# Mutating an antibody Fv against an Enterococcus YopX domain protein

The target is a YopX protein domain-containing protein from Enterococcus, and the sequence used may represent a single domain of it. The binding site lies across several strands, their adjoining loops and a helix near the C-terminus.

Target sequence: MNKPKFRAWDKINQKMYQVSSIHIEDEYMYLFDKNIYEGEFTRKNEDVILMQYTGLKDDSEEQFEIYEKSIVKVVDNQGDYFIGVVEYFADENYPAFDIHAKYYKGWYFESNVLSEAKQNDTLSIYVIGDIYTTPELLSGVE

Starting Fv: VH: EVQLVQSGPELKKPGASVKVSCKASGYTFSVFNINWVRQAPGQGLEWMGWIDAKLLKITYADDFKGRFVFSLDTSVSTAYLQISSLKAEDTAVYYCERYAGDSNWGQGTLVTVSS VL: DIQVTQSPSSLSASVGDRVTITCITSTDIRKKLNWYQQKPGKVPKLLISGASYLEPGVPSRFSGSGSGTDFTLTISSLQPEDVATYYCLQKYSKPWTFGQGTKVEIK

Structure prediction before any mutation:
Amino acid sequence: MNKPKFRAWDKINQKMYQVSSIHIEDEYMYLFDKNIYEGEFTRKNEDVILMQYTGLKDDSEEQFEIYEKSIVKVVDNQGDYFIGVVEYFADENYPAFDIHAKYYKGWYFESNVLSEAKQNDTLSIYVIGDIYTTPELLSGVE
Amino acid sequence: EVQLVQSGPELKKPGASVKVSCKASGYTFSVFNINWVRQAPGQGLEWMGWIDAKLLKITYADDFKGRFVFSLDTSVSTAYLQISSLKAEDTAVYYCERYAGDSNWGQGTLVTVSS
Amino acid sequence: DIQVTQSPSSLSASVGDRVTITCITSTDIRKKLNWYQQKPGKVPKLLISGASYLEPGVPSRFSGSGSGTDFTLTISSLQPEDVATYYCLQKYSKPWTFGQGTKVEIK
Repeated sequence: MNKPKFRAWDKINQKMYQVSSIHIEDEYMYLFDKNIYEGEFTRKNEDVILMQYTGLKDDSEEQFEIYEKSIVKVVDNQGDYFIGVVEYFADENYPAFDIHAKYYKGWYFESNVLSEAKQNDTLSIYVIGDIYTTPELLSGVE
Repeated sequence: EVQLVQSGPELKKPGASVKVSCKASGYTFSVFNINWVRQAPGQGLEWMGWIDAKLLKITYADDFKGRFVFSLDTSVSTAYLQISSLKAEDTAVYYCERYAGDSNWGQGTLVTVSS
Repeated sequence: DIQVTQSPSSLSASVGDRVTITCITSTDIRKKLNWYQQKPGKVPKLLISGASYLEPGVPSRFSGSGSGTDFTLTISSLQPEDVATYYCLQKYSKPWTFGQGTKVEIK
């Protein structure tokens, strides 16, 4: 069973944090911060952007975790690549983490890009940032 | 604004070496590939290969294995093409190109090899 | 290596004419084909990526189509500023290969 895991962009501090706990009914969460004495602090849901771990790690030696809103570089074994953003597509009646087709013009995927990148040995996927911490990585990428 | 600025034209004798620079600005250099493209006078475009600045991997097309060397200096956001043992048929304009969904080209560097 | 054959190698047309340039590849490359424009004395410019995706800032009179082995660049109404050599590039299999180019002139 994949355990749910989250990170949050704190709009107030302009910083990415790991999520310690989520209090659903009262609409707040605890964010982990190793740099403060308490080790964590609270934020209202409205003051953060919550991002879910996809359950997948990238193909780097570090094996970075792939989250919602991660910016990824997908490389084929022929040296071509694209830069895309990991999204959750439930609003389009597709309840999965995937990458919008606008990012991979002319590439062919039979179904889910993340799934295919991990299963197809001719593809590799690398986390290079996220849209909040490193939005500049999308300059010139559609 | 993404810009690739290449070093100036070179006039060389056969057997010499040349190093063309390609200085990048306006994007995160360490994430994207730099491609090299050759265009001999009056001829079409020829893809020479690429260097991946993130993975530090290099691919050369078969015709460019050996005398052609791609390299990077990430501290100054610059890619290099070095050509050793220059031959007359190496006379061409050499372009660097960055692809990231869009495509940005350097202005080209004319290398002329003549006795 | 994947061979890419452009046709015609050159053409001359009047302002307002519909111009069609083709690239045929020696093997199925899906849609991994780009089109570039190189105006006289200028650097190449990407017009179309992935066979049919018009790059930002490229006039809407340019379009691309095709999949597999047969690809077409179309200029719906040729303008004087479209005088250039046009190249296709396959990125399906290394080495990536350009077509030999199609020189477009105004008659």

Every structure and binding outcome here is computed, and none is measured. Binder residues carry the prefix VH or VL and are numbered sequentially along each chain; residues without a prefix belong to the target.

In the starting model, VH faces K73, Y81 and the hydrophobic residues I83, I128 and L137, while VL faces D76, Q78, D80 and the loop around K105. Each variant is built on and compared with the template, the best design at that point.

## 1. VH F32Q, VH R98Y and VL P56Y

With VH F32Q, VH R98Y and VL P56Y, the binder is predicted to grip the target far less well. In the template, VH F32 in CDR-H1 rests against Y81 and I83, whereas VH R98 only grazes S139 and VL P56 grazes E142. The variant cannot be placed reliably on the target. A polar glutamine plausibly suits this hydrophobic patch poorly, although any of the mutations could be responsible. None is kept.

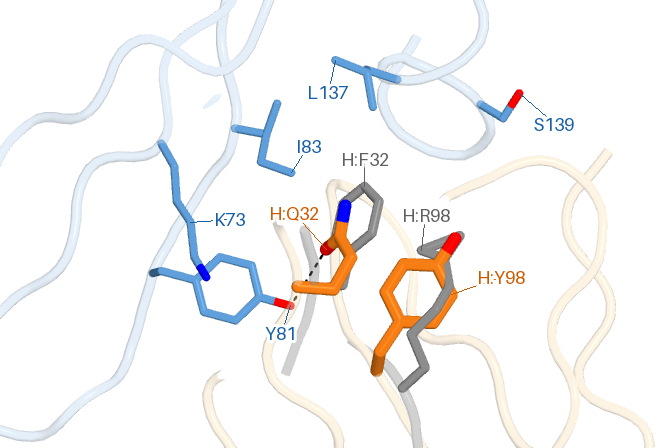
VH F32Q and VH R98Y near K73, Y81, I83, L137 and S139, with old side chains gray, new ones orange and target residues blue. Each close-up shows one of several predicted models, with close polar atoms joined by dashes; the text counts only contacts that most of the models share.

## 2. VL G50V and VL E55V

VL G50V with VL E55V is predicted to reduce affinity sharply relative to the template. Both lie in CDR-L2, where VL G50 sits at the edge of K105 and G106, and VL E55 forms a salt bridge with K105. No dependable binding mode emerges. Valine cannot supply the charge pair, and in place of glycine it may crowd the target loop. The template stands.

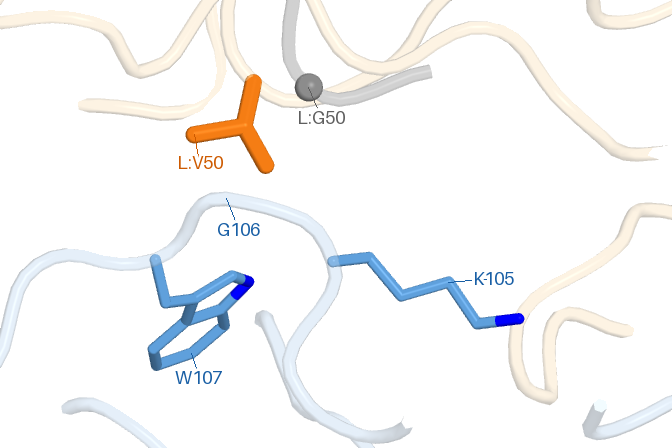
VL G50V beside K105, G106 and W107.

## 3. VH D52E and VH D102Y

When VH D52E and VH D102Y are applied, contact with the target should weaken greatly. VH D52 in CDR-H2 originally pairs with the charge of K73, and VH D102 in CDR-H3 shares a backbone hydrogen bond with G140. The variant's position is too uncertain to assign contacts. Glutamate keeps the charge but may overreach, while tyrosine may be too bulky beside G140. Both are discarded.

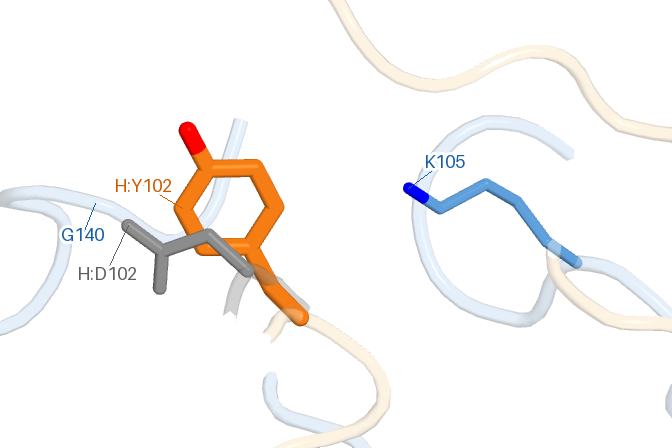
VH D102Y with K105 and G140.

## 4. VL K94Y

With VL K94Y, the modelled grip is worse. This CDR-L3 position retains its backbone hydrogen bond to Q78, but tyrosine loses the packing that lysine makes against that residue. A flexible chain appears to fit along Q78 better than a rigid ring, and lysine stays.

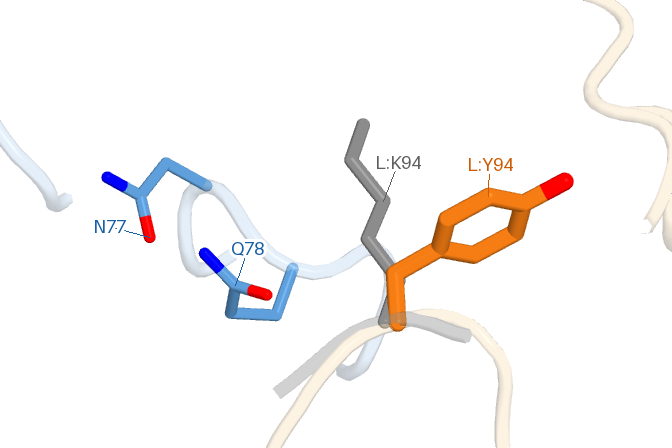
VL K94Y next to N77 and Q78.

## 5. VH K54F and VH G101N

Together, VH K54F and VH G101N are predicted to enhance affinity. In CDR-H2, the lysine lies against I128 alone, while phenylalanine covers Y126 as well, matching a nonpolar surface with a nonpolar ring. In CDR-H3, the glycine merely skirts K105 and G140. Asparagine instead hydrogen-bonds to the backbones of I83 and Y103 and nestles against I83 and V141, its amide well suited to exposed main-chain groups.

Nearby, VH F32 reaches V141, VH A100 meets Y81 and VH R98 bonds to the S139 backbone, although VH D102 loses its bond to G140. Either mutation could carry the gain, and both enter the template.

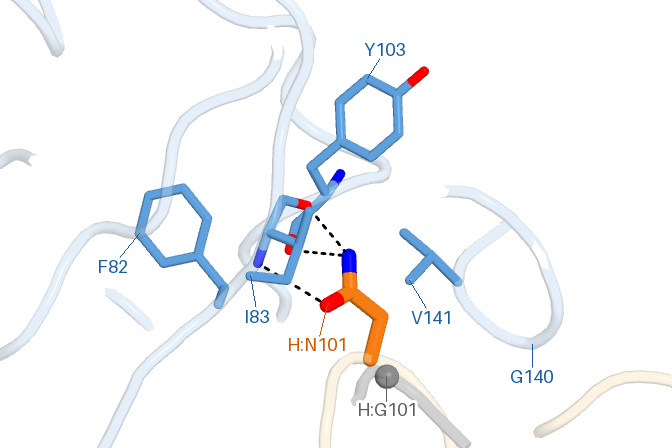
VH G101N among F82, I83, Y103, G140 and V141.

## 6. VH D52Y and VH R98F

Once VH D52Y and VH R98F are introduced, binding should weaken severely. The aromatic rings replace an aspartate paired with K73 and an arginine bonded to the S139 backbone, and the resulting complex is poorly defined. Loss of either polar interaction is a reasonable explanation. The template is unchanged.

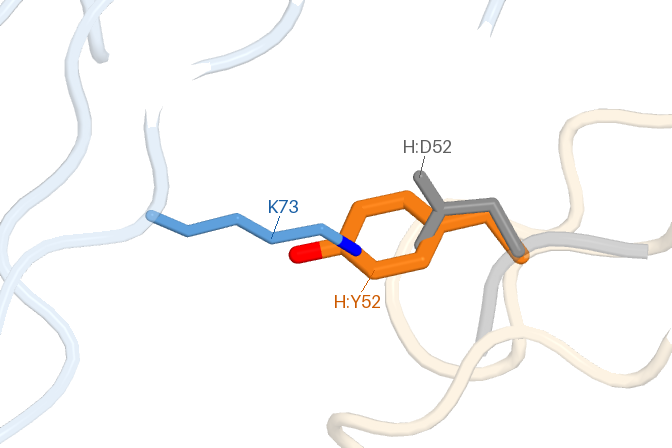
VH D52Y near K73, with the variant laid onto the earlier design's pose.

## 7. VL K94Q

With VL K94Q, the binder is expected to hold the target about equally well. Glutamine preserves the backbone bond and packing with Q78 and adds a hydrogen bond to that residue's main chain, while VH R98 loses its bond to S139. The positive charge at VL 94 thus seems dispensable, but the mutation is not adopted.

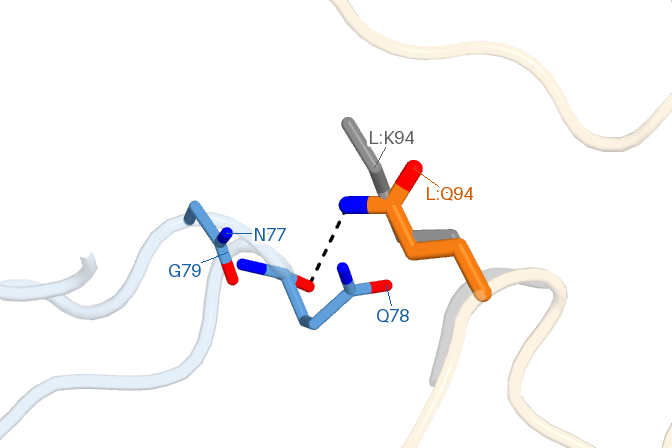
VL K94Q alongside N77, Q78 and G79.

## 8. VH D102S

VH D102S is predicted to leave affinity about where it is. The aspartate lies against G140, and serine hydrogen-bonds to the G140 backbone instead. A small polar residue apparently serves as well as an acidic one. The template keeps aspartate.

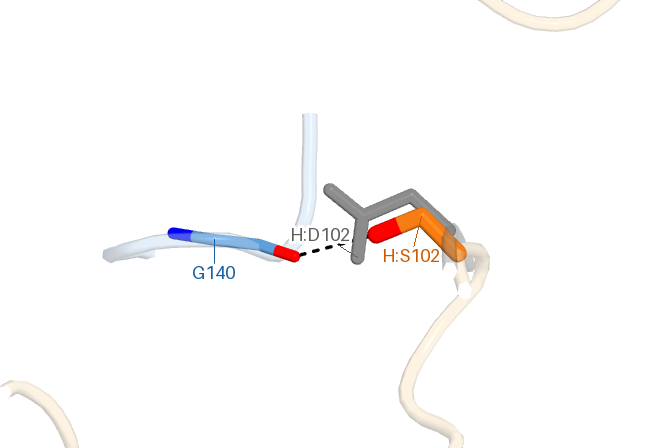
VH D102S beside G140.

## 9. VH D52Y, VL K32Y and VL Y53Q

When VH D52Y, VL K32Y and VL Y53Q are combined, the computed interaction weakens greatly. In the template, VH D52 pairs with K73, VL K32 in CDR-L1 bridges to D76 and D80 while touching W107, and VL Y53 leans on K105. The variant has no trustworthy placement. Removing complementary charges from both chains is a likely cause, and the set is rejected.

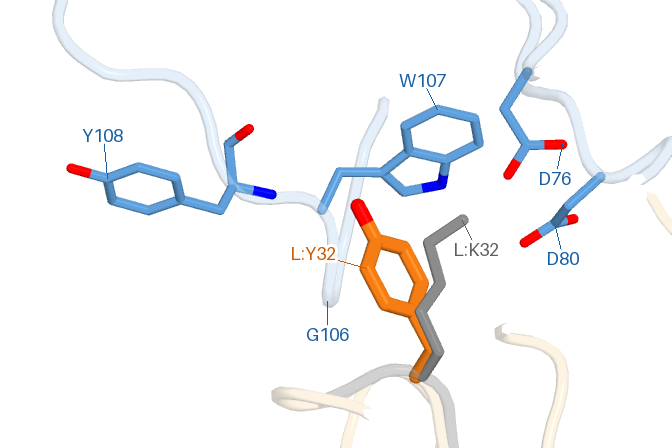
VL K32Y near D76, D80, G106, W107 and Y108, with the variant laid onto the earlier design's pose.

## 10. VH Y99F, VL G50L and VL Y92R

With VH Y99F, VL G50L and VL Y92R, the predicted grip is much poorer. VH F99 keeps the backbone bond to Y81, and VL R92, like the tyrosine before it, only brushes Q78. VL L50 presses on G106 and W107, where glycine left room. Meanwhile, the contacts of VL K31 with G106, VH R98 with S139 and VH D102 with G140 disappear. The leucine may displace the binder, consistent with variant 2, but neither variant isolates that position. The template is retained.

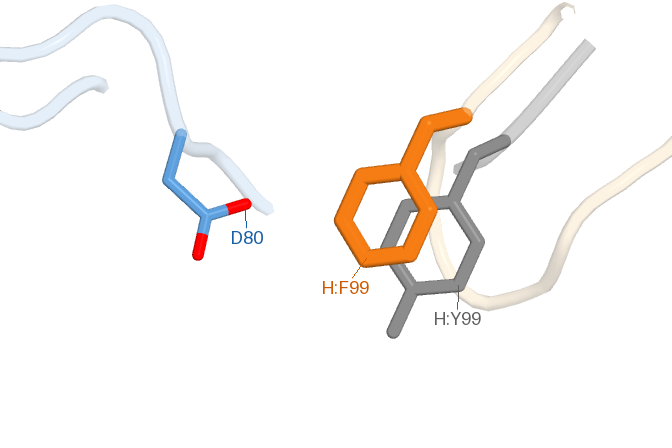
VH Y99F near D80.

## 11. VL Y92N

VL Y92N is predicted to preserve affinity, more or less. Both side chains remain marginal to Q78, and the loss of contact between VL K31 and G106 has little apparent cost. This CDR-L3 ring seems to contribute little, and the mutation is not carried forward.

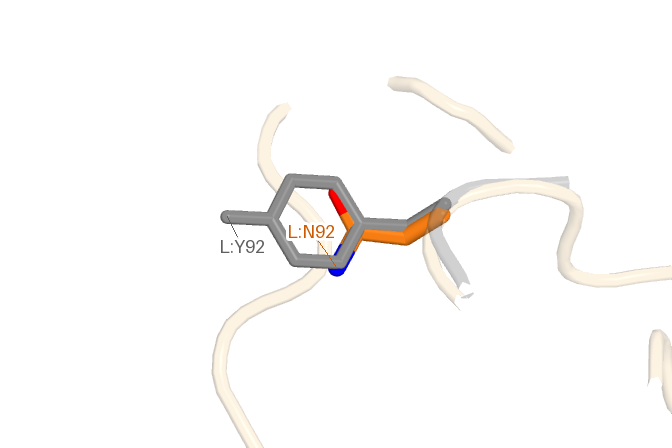
VL Y92N, with no target residue close enough to be drawn.

## 12. VH Y99F, VH D102S and VL K94L

When VH Y99F, VH D102S and VL K94L are applied, contact with the target should strengthen. VH F99 keeps its backbone bond to Y81 and now also packs against that residue. VH S102 draws back to the fringe of G140, and VL L94 maintains the backbone bond and packing with Q78 through an uncharged aliphatic chain.

Elsewhere, VH T28 bonds to the E136 backbone, VH N33 bonds to the G79 backbone and VH V31 reaches I83. These gains seem to outweigh the lost contacts of VH R98 with S139, VL K31 with G106 and VL K32 with D80. VH D102S is neutral alone and VH Y99F also appears in the much weaker variant 10, so context may matter and no single mutation earns the credit. All three join the template.

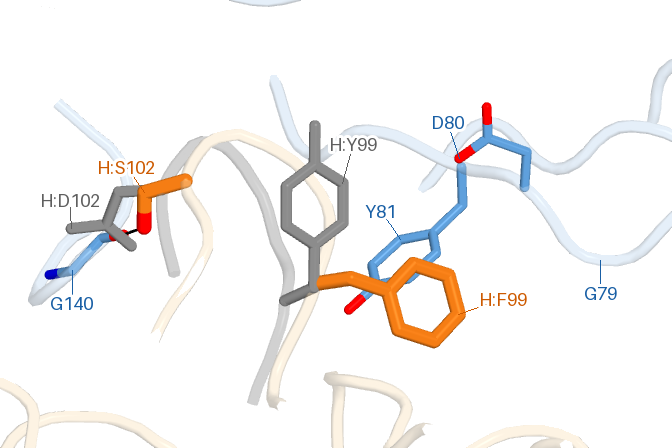
VH Y99F and VH D102S with G79, D80, Y81 and G140.

## 13. VH A100G

With VH A100G, the binder is predicted to grip the target better. Alanine packs against Y81, whereas glycine makes only glancing contact, so the contacts do not explain the gain. Glycine may let CDR-H3 adopt a more comfortable backbone conformation between VH F99 and VH N101. The mutation is kept.

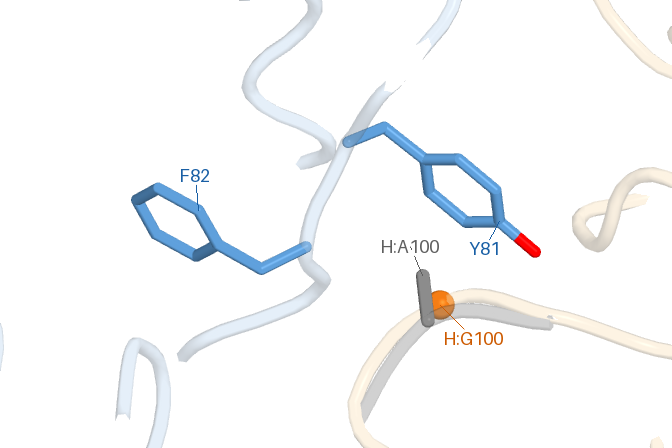
VH A100G beside Y81 and F82.

## 14. VH F32L, VL Y53R and VL L94F

The combination of VH F32L, VL Y53R and VL L94F is predicted to reduce affinity markedly. VH F32 fills the space among Y81, I83 and V141, but the smaller leucine only skims K73 and Y81. VL R53 keeps contact with K105 and loses G106, placing like charges together. VL F94 retains the backbone bond to Q78 but loses the packing, as tyrosine does in variant 4. VH F54 also parts from K73. Each change could contribute, and none is retained.

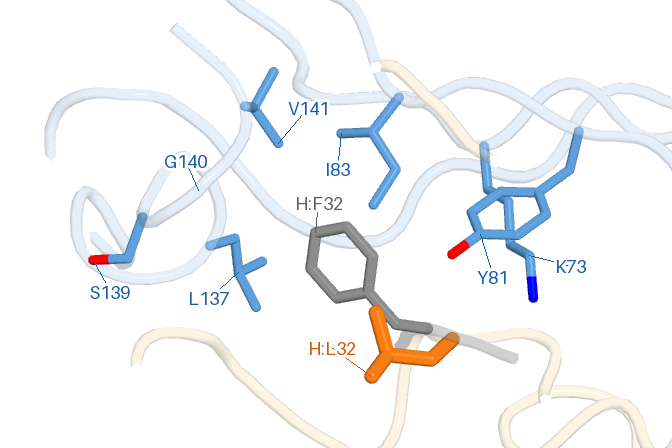
VH F32L with K73, Y81, I83, L137, S139, G140 and V141.

## The resulting design and the target's preferences

The best design overall is variant 13, carrying VH K54F, VH Y99F, VH A100G, VH G101N, VH D102S and VL K94L. It is predicted to bind far better than the starting Fv, and its interface is modelled with confidence.

Final Fv: VH: EVQLVQSGPELKKPGASVKVSCKASGYTFSVFNINWVRQAPGQGLEWMGWIDAFLLKITYADDFKGRFVFSLDTSVSTAYLQISSLKAEDTAVYYCERFGNSSNWGQGTLVTVSS VL: DIQVTQSPSSLSASVGDRVTITCITSTDIRKKLNWYQQKPGKVPKLLISGASYLEPGVPSRFSGSGSGTDFTLTISSLQPEDVATYYCLQKYSLPWTFGQGTKVEIK

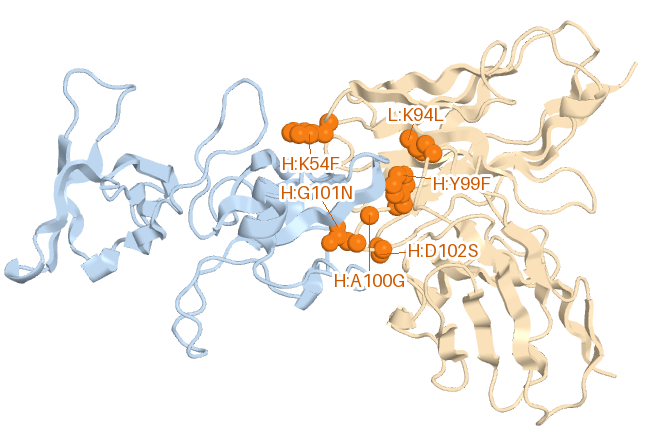
The whole final complex, with the target pale blue, the binder pale orange and side chains that differ from the start shown as orange spheres.

The predictions favor hydrophobic cover over the target's strands: phenylalanine at VH 32 against Y81, I83 and V141, at VH 54 against Y126 and I128, and at VH 99 against Y81. Polar anchors complete this surface, with VH N33 bonding to K73, G79 and Y81, VH N101 to the backbones of I83 and Y103, and VH R98 now to that of G140. Charges are matched by VH D52 at K73, VL K32 at D76 and VL K91 at D80.

The models also favor glycine at VH 100, a small polar residue at VH 102 and a nonaromatic chain such as leucine at VL 94, beside Q78. An aromatic ring at VL 94 is best avoided. On the weaker evidence of combined mutations, so are a larger residue at VL 50, a smaller one at VH 32, and replacement of VH D52, VH R98, VL K32 or VL Y53.